The target is a DUF3221 domain-containing protein from Brevibacillus.

Target sequence: MTASLPPITSATKIVVKDSTDALEMLGTSGEVTEVTTTADGHTQLTIKGEKLSDQSVEHITLTLTDDTPIIGTKDNQPIQVDDLEKGAKVFGFYGPKMTRSLPPIAEAVKIVVEKE

Starting binder sequence: MSEKLSERQIRTYMEIMLSFAEGNKNAEFVRKVFRIARERIRKSVDPKNEKAQRLIEKFERTADEIIEKIEKRSS

A model of the two together, with the target as the first chain:
């Protein structure tokens, strides 16, 4: 009984929180081709460019949340979501969970903005 | 179009990119990130800036070590 303390019954939540999701991070490096806002007020960035692994995609829409880090490479000041524009060069990082749409939609883990 | 980066900006960018890789099992992912970052920094640095060149050398050595660790772990 106690030897099965972490059984995989309805407990998939136990693994997700602290485990290795960061080890399967995916990414796309490219240009922002569209910036939209959902009805809930979340920004979506569509990025087209180079996939950073076999499981990554060249064209993706990333949904940003209030907790998504947006890091600028040139200044140490916070990048506001409203400062993200078409044509910006970015790295978009996301997990493997994405929709089957064209382009796929995933939640952003982190955005790095290469300000020129 | 690209502007020169200051030494502090170069350090910040390198630290961001290196920290990205430290938990990643995918050598291809990490190699592509480092390649893009390296190309960007080299275009944004004056070749005669010796302090910046030393930072770039540290970045390149650290990047190679990280990639080697990931590749050994993955093979």
């Amino acid at each position: 009984m106690t030897a099965s303390l972490p059984p995989i019954t309805s407990a998939t939540k136990i693994v997700v929180k602290d485990s290795t999701d960061a080890l399967e991070m995916l990414g796309t490096s490219g240009e922002v081709t569209e910036v939209t806002t959902t009805a809930d007020g979340h920004t979506q960035l569509t990025i087209k460019g180079e996939k950073l692994s076999d499981q990554s995609v060249e064209h993706i829409t990333l949904t940003l949340t209030d907790d998504t880090p947006i890091i600028g490479t040139k200044d140490n000041q916070p990048i506001q979501v409203d400062d993200l524009e078409k044509g910006a060069k970015v790295f978009g990082f996301y997990g493997p969970k994405m929709t089957r749409s064209l382009p796929p939609i995933a939640e952003a883990v982190k955005i790095v903005v290469e300000k020129e | 179009m690209s502007e020169k980066l200051s030494e502090r900006q170069i350090r910040t960018y390198m630290e961001i990119m290196l920290s990205f890789a430290e938990g990643n099992k995918n050598a291809e992912f990490v190699r592509k990130v480092f390649r893009i970052a390296r190309e960007r920094i080299r275009k944004s640095v004056d070749p005669k800036n010796e302090k910046a060149q030393r930072l770039i050398e540290k970045f390149e050595r650290t990047a190679d070590e990280i990639i080697e660790k990931i590749e050994k772990r993955s093979s």

Every structure and binding outcome here is a computed prediction, with no affinity measurement behind it.

## Mutant 1

Problem: What happens when K32W and R40Y are made together in the binder's second helix?

Solution: Predicted affinity decreases, and the mutant cannot be placed reliably on the target. In the parent sequence, Lys32 hydrogen-bonds to the backbone of target Lys51 and rests against target Leu52, while Arg40 forms a salt bridge with target Glu114. Bulky, neutral rings probably suit these polar surroundings less well than flexible, positive side chains, though the two changes cannot be judged separately. Neither is kept.

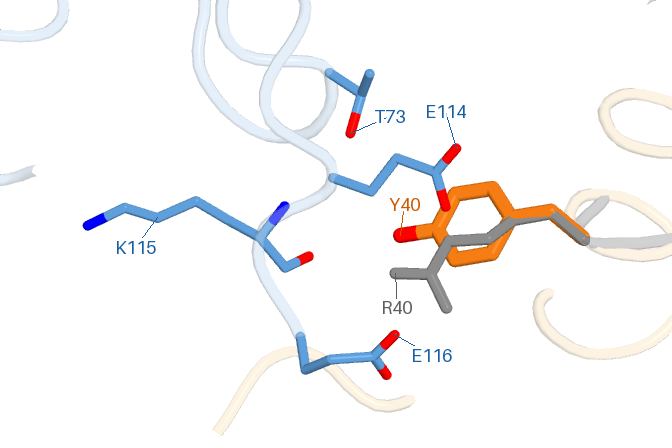
R40Y, overlaid on the parent's pose near target Thr73, Glu114, Lys115 and Glu116, with the old side chain gray, the new one orange and target residues blue. Each close-up shows one of several predicted models, with close polar atoms joined by dashes; the discussion ignores those that don't recur across predictions.

## Mutant 2

Problem: K43E reverses a charge in the second helix. How does the prediction respond?

Solution: Predicted affinity is essentially unchanged. Neither lysine nor glutamate makes lasting contact with the target here, which probably explains why the charge matters so little. Elsewhere, binder Ile16 picks up a contact with target Val112, to no clear benefit. Lys43 stays.

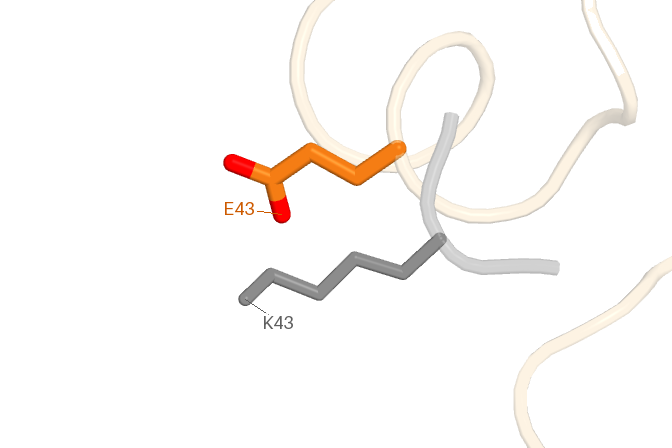
K43E, with no target residue near enough to be drawn.

## Mutant 3

Problem: What is the effect of V33G, in the second helix?

Solution: The predicted effect is negative, and no dependable binding pose emerges. Binder Val33 only grazes target Leu52, Phe91 and Phe93, but it may still fill useful space beside this hydrophobic patch. Glycine leaves that space empty and also tends to destabilize helices, and either could explain the result. Val33 is retained.

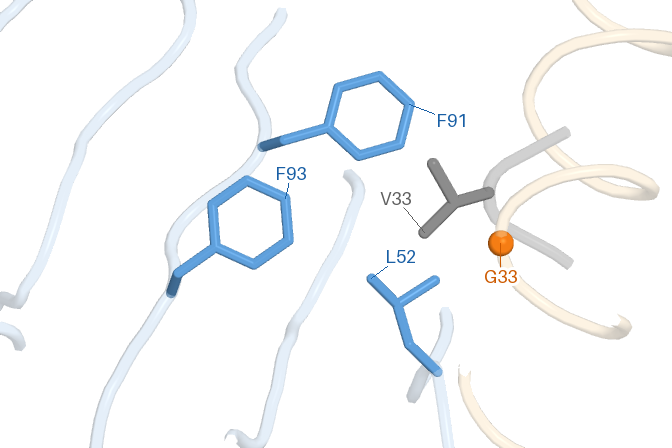
V33G beside target Leu52, Phe91 and Phe93.

## Mutant 4

Problem: N24Q lengthens a side chain in the loop between the binder's helices. How does this mutant compare?

Solution: It comes out about level in the prediction. Binder Asn24 brushes target Ala22, Leu23 and Met25, and glutamine brushes only Met25, so the position seems peripheral.

Other contacts shift without net effect. Binder Tyr13 meets target Glu114 and binder Val33 settles against target Leu52, while binder Gln9 loses target Lys74 and binder Glu28 no longer lies near the like-charged target Asp54. The change is not adopted.

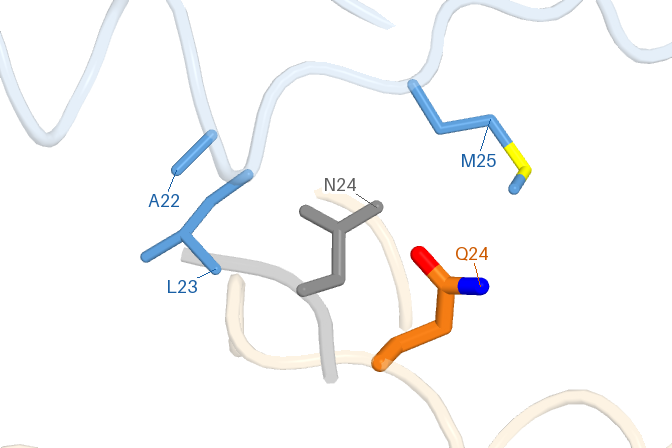
N24Q near target Ala22, Leu23 and Met25.

## Mutant 5

Problem: What follows from combining T12S in the first helix with K32R and I36V in the second?

Solution: The modelled interface improves. Where binder Thr12 simply leans on target Asn76, Ser12 hydrogen-bonds to the target backbone at Thr73 and Asn76. Binder Arg32 gives up the lysine's hydrogen bond to target Lys51, but keeps Leu52, adds Ser53 and forms a salt bridge with Asp54. Binder Val36 keeps the isoleucine's contact with target Phe91 and adds Leu52.

In the first helix, Tyr13 also gains target Phe91 and Glu114, and Ile16 gains target Thr73. Smaller side chains at 12 and 36 may let the helices sit closer, while arginine suits the acidic loop, but no single change can take the credit. All three enter the parent sequence.

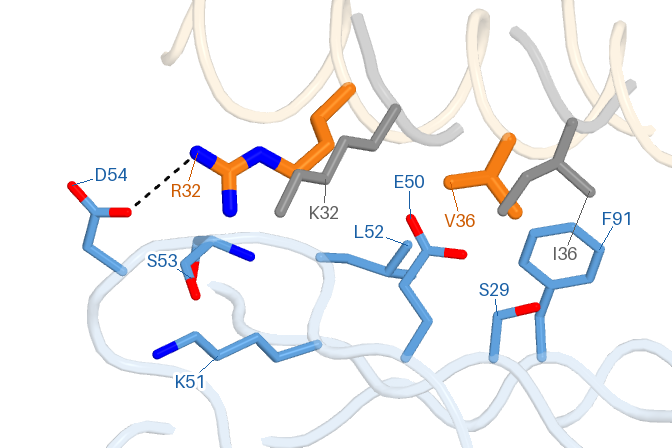
K32R and I36V among target Glu50, Lys51, Leu52, Ser53, Asp54 and Phe91.

## Mutant 6

Problem: How does M17F, in the first helix, affect predicted binding?

Solution: Predicted affinity increases. Both side chains lie against Phe91 and Val112 on the target's strands, so the gain probably reflects a better fit with the same partners: a rigid aromatic ring can cover a hydrophobic surface more snugly than flexible methionine. Binder Ser12 also gains contact with target Asp75, while binder Tyr13 loses target Phe91. Phe17 is carried forward.

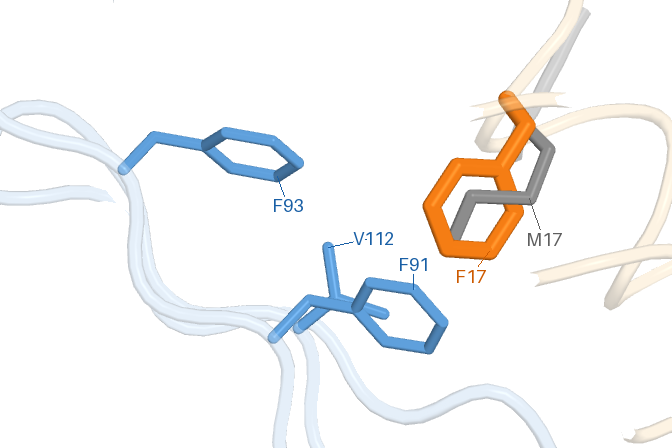
M17F with target Phe91, Phe93 and Val112.

## Mutant 7

Problem: V36M exchanges one hydrophobic residue for another in the second helix. What is the outcome?

Solution: The modelled interface deteriorates sharply. Binder Met36 touches target Glu50, Leu52 and Phe91, just as Val36 does, so the contacts alone do not explain the drop. Since both isoleucine and valine are accommodated here, the site may prefer a compact, branched side chain to a long one. The parent sequence keeps Val36.

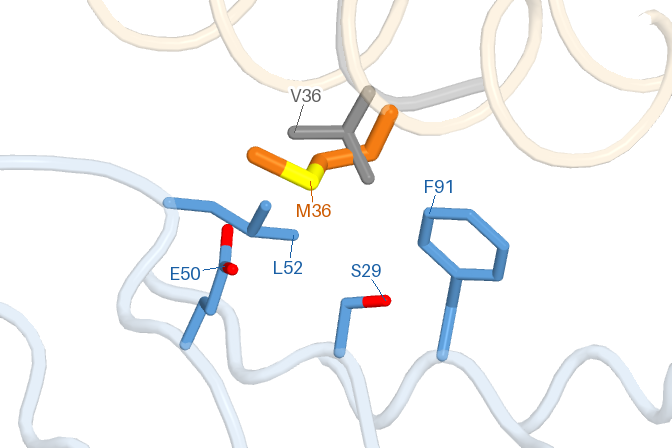
V36M with target Ser29, Glu50, Leu52 and Phe91.

## Mutant 8

Problem: How does the binder fare with F29R, V36M and R40A, all in the second helix?

Solution: It comes out far behind in the prediction, with no trustworthy pose. Binder Phe29 normally nestles among target Met25, Leu26, Gly27, Leu52 and Phe93, a greasy setting that is an unlikely home for arginine. Alanine cannot reproduce binder Arg40's salt bridge with target Glu114 or its hydrogen bond to target Ser29.

However, V36M alone already carries a large predicted penalty, so the cost of the other two changes is unknown. All three are discarded.

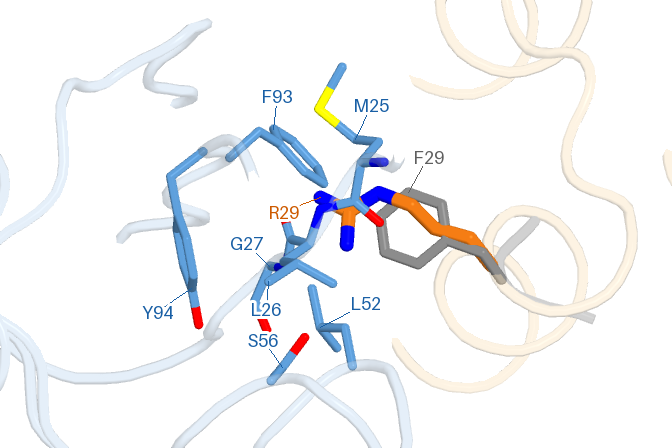
F29R, overlaid on the parent's pose near target Met25, Leu26, Gly27, Leu52 and Phe93.

## Mutant 9

Problem: What does Q9E, in the first helix, do to the prediction?

Solution: The change is predicted to improve binding. Binder residue 9 lies against target Lys74 both before and after. Glutamate has nearly the shape of glutamine but carries a negative charge, so attraction to the lysine is a plausible cause, although no salt bridge appears in the model. Glu9 joins the parent sequence.

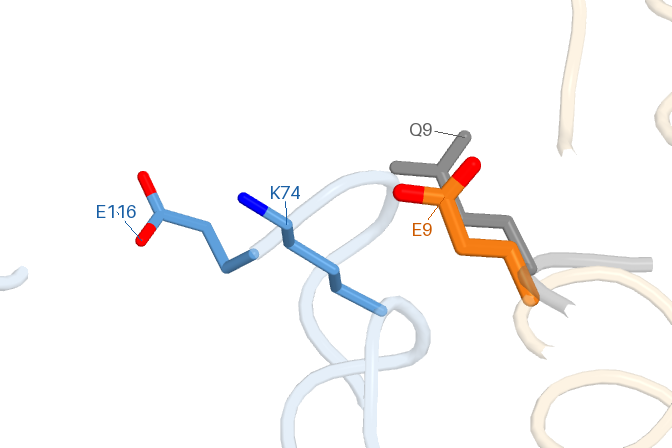
Q9E near target Lys74 and Glu116.

## Mutant 10

Problem: M1S alters the binder's first residue and K25T its connecting loop. What is their combined effect?

Solution: The predicted effect is positive. Binder residue 1 has no persistent target contact in either form, and Thr25 only skims target Leu23, where Lys25 has no stable partner. Elsewhere, binder Ser44 gains a hydrogen bond to target Lys115. These small differences offer no clear explanation, and the effect may be indirect. Both changes are kept.

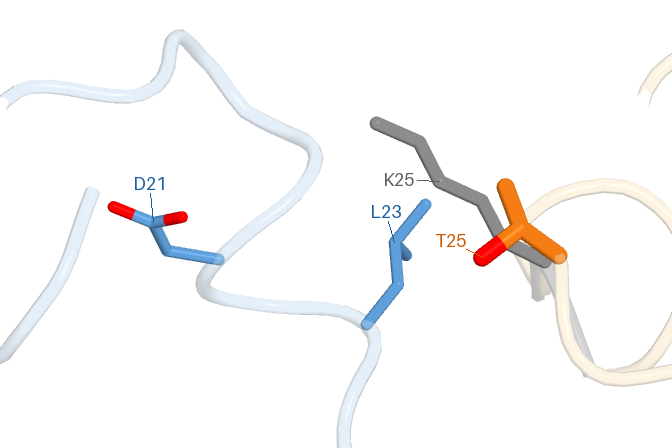
K25T near target Asp21 and Leu23.

## Mutant 11

Problem: How do E9Q and F17I in the first helix, together with S44L in the second, compare with the parent sequence?

Solution: The mutant comes out behind in the prediction. Binder Gln9 still touches target Lys74 but lacks the complementary charge. Binder Ile17 holds target Phe91 and loses Val112, which both methionine and phenylalanine reach. Binder Leu44 rests on target Glu114 in place of the serine's hydrogen bond to Lys115.

Binder Arg40 also loses its hydrogen bond to target Ser29 and its close packing with Glu114, and binder Glu39 comes near the like-charged target Glu50. E9Q undoes a favorable change and probably contributes, but the blame cannot be divided. None is kept.

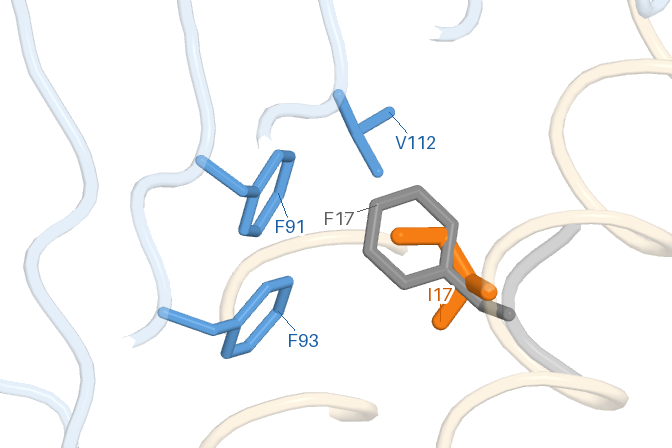
F17I with target Phe91, Phe93 and Val112.

## Mutant 12

Problem: E15Q removes a charge from the first helix. What happens?

Solution: The prediction hardly moves. Glutamate and glutamine both make only glancing contact with target Asn76, suggesting that this charge at the interface's rim matters little. Glu15 remains.

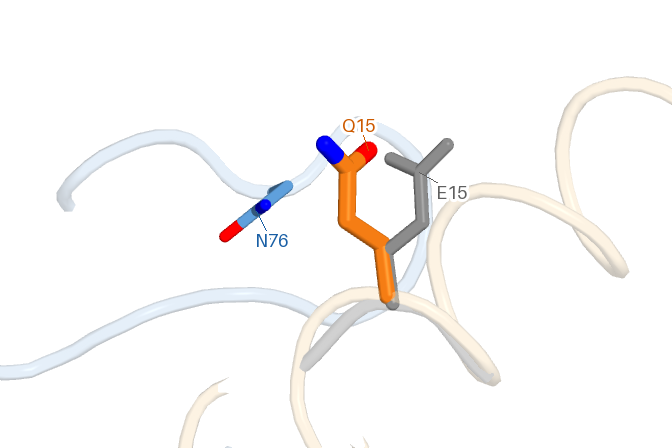
E15Q beside target Asn76.

## Mutant 13

Problem: What results from the charge reversal E39R in the second helix?

Solution: Predicted affinity increases. Binder Glu39 has no regular partner on the target, whereas Arg39 forms a salt bridge with target Glu50. The long, positive side chain probably turns a possible repulsion into an attraction. Unlike position 43, this position has a charged partner within reach. Arg39 is carried forward.

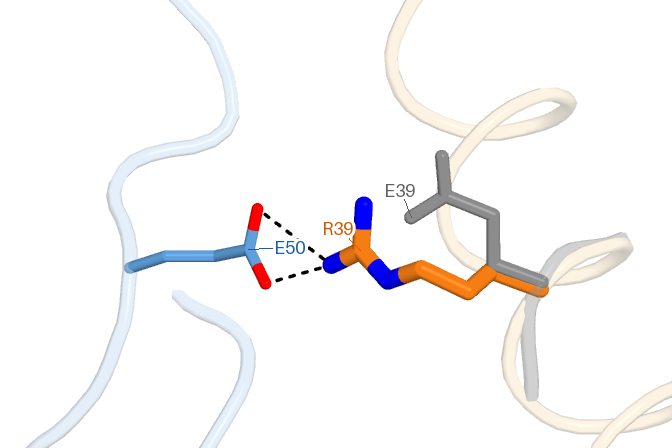
E39R with target Glu50.

## Mutant 14

Problem: V33F puts an aromatic ring in the second helix. How does the modelled interface respond?

Solution: It deteriorates severely. In the current parent sequence, Val33 sits against target Leu52 and Phe93. Phe33 keeps Phe93 and reaches Phe91 but loses Leu52, and its bulk may crowd the neighboring side chains. Together with the glycine result, this suggests a space sized for a small hydrophobic residue. Val33 stays.

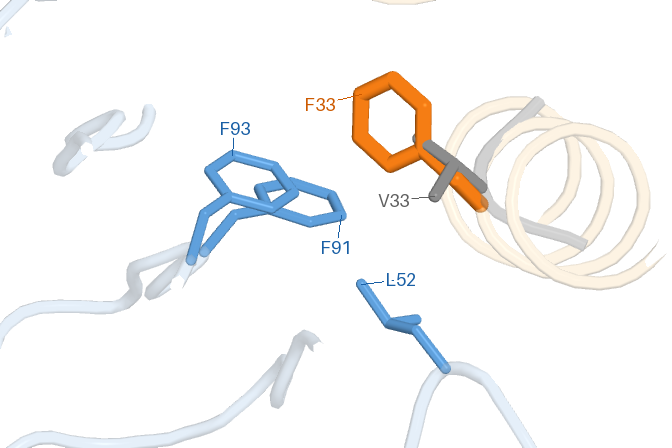
V33F among target Leu52, Phe91 and Phe93.

## Mutant 15

Problem: What is the predicted effect of R32Y, in the second helix?

Solution: The change is predicted to impair binding greatly. Binder Tyr32 preserves the contacts with target Leu52 and Ser53, but the salt bridge with Asp54 disappears. Packing alone seems insufficient beside this loop. A preference for a flexible, positive side chain would also fit the earlier mutant containing K32W. Arg32 is retained.

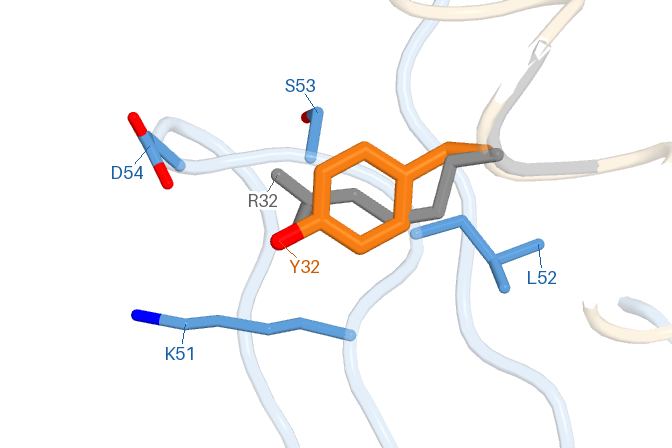
R32Y beside target Lys51, Leu52, Ser53 and Asp54.

## Mutant 16

Problem: How does the pair E9Y and Y13N, both in the first helix, perform?

Solution: Predicted affinity decreases steeply. Binder Tyr9 leaves target Lys74, instead touching Thr73 and hydrogen-bonding to Glu114. Binder Asn13 keeps target Thr73 but loses the tyrosine's contact with Glu114.

Binder Glu15 gains a hydrogen bond to target Asn76, while binder Ser12 loses its bond to the backbone of target Asp75, and binder Val36 loses target Glu50. The new hydrogen bonds apparently cannot offset the lost charge and packing, though neither change is tested alone. Both are dropped.

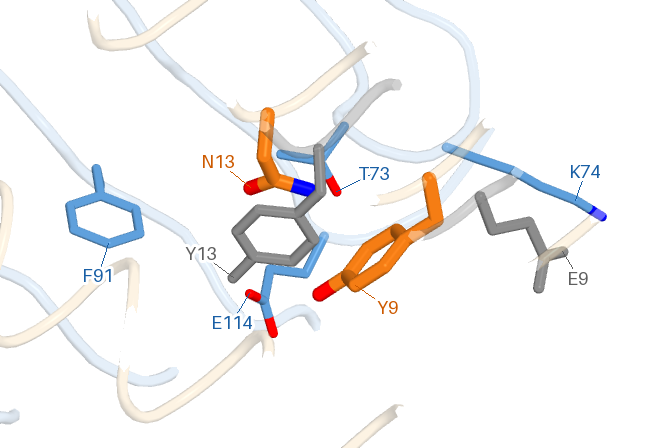
E9Y and Y13N near target Thr73, Lys74, Phe91 and Glu114.

## What the predictions favor

The best design is mutant 13, carrying M1S, Q9E, T12S, M17F, K25T, K32R, I36V and E39R. It comes out far ahead of the starting binder in the prediction, with a confidently modelled interface.

Final binder sequence: SSEKLSEREIRSYMEIFLSFAEGNTNAEFVRRVFRVARRRIRKSVDPKNEKAQRLIEKFERTADEIIEKIEKRSS

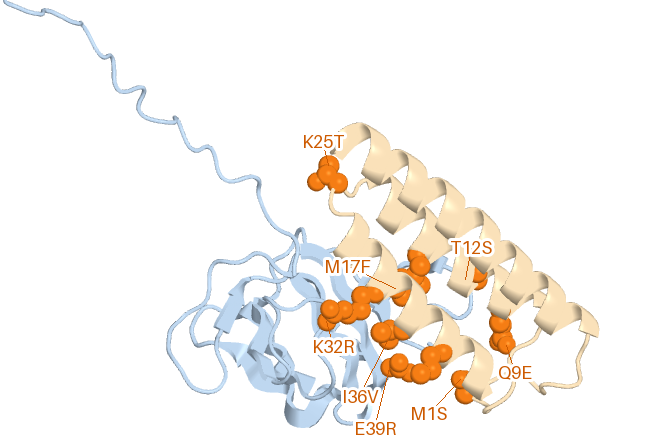
The final complex, with the target pale blue, the binder pale orange and side chains that differ from the start shown as orange spheres.

The predictions favor a closely fitted hydrophobic center. Binder Phe17 covers target Phe91 and Val112, while binder Ile16 contacts target Ile71 and Val112, and binder Phe20 and Phe29 meet target Met25 and Phe93. These last three are supported by their contacts rather than by individual changes. Binder positions 33 and 36 do best with valine, small and branched, against target Leu52 and the neighboring phenylalanines.

Around that center, the predictions favor complementary charges: binder Arg32, Arg39 and Arg40 pair with target Asp54, Glu50 and Glu114, respectively, and binder Glu9 lies by target Lys74. A small hydroxyl side chain at binder position 12 bonds to the target backbone at Thr73, Asp75 and Asn76, while binder Tyr13 spans target Thr73 and Glu114. Binder positions 15, 24 and 43 tolerate the changes tried.

The clearest things to avoid, by prediction, are glycine or phenylalanine at binder position 33, methionine at 36, and an aromatic ring in place of the positive charge at 32.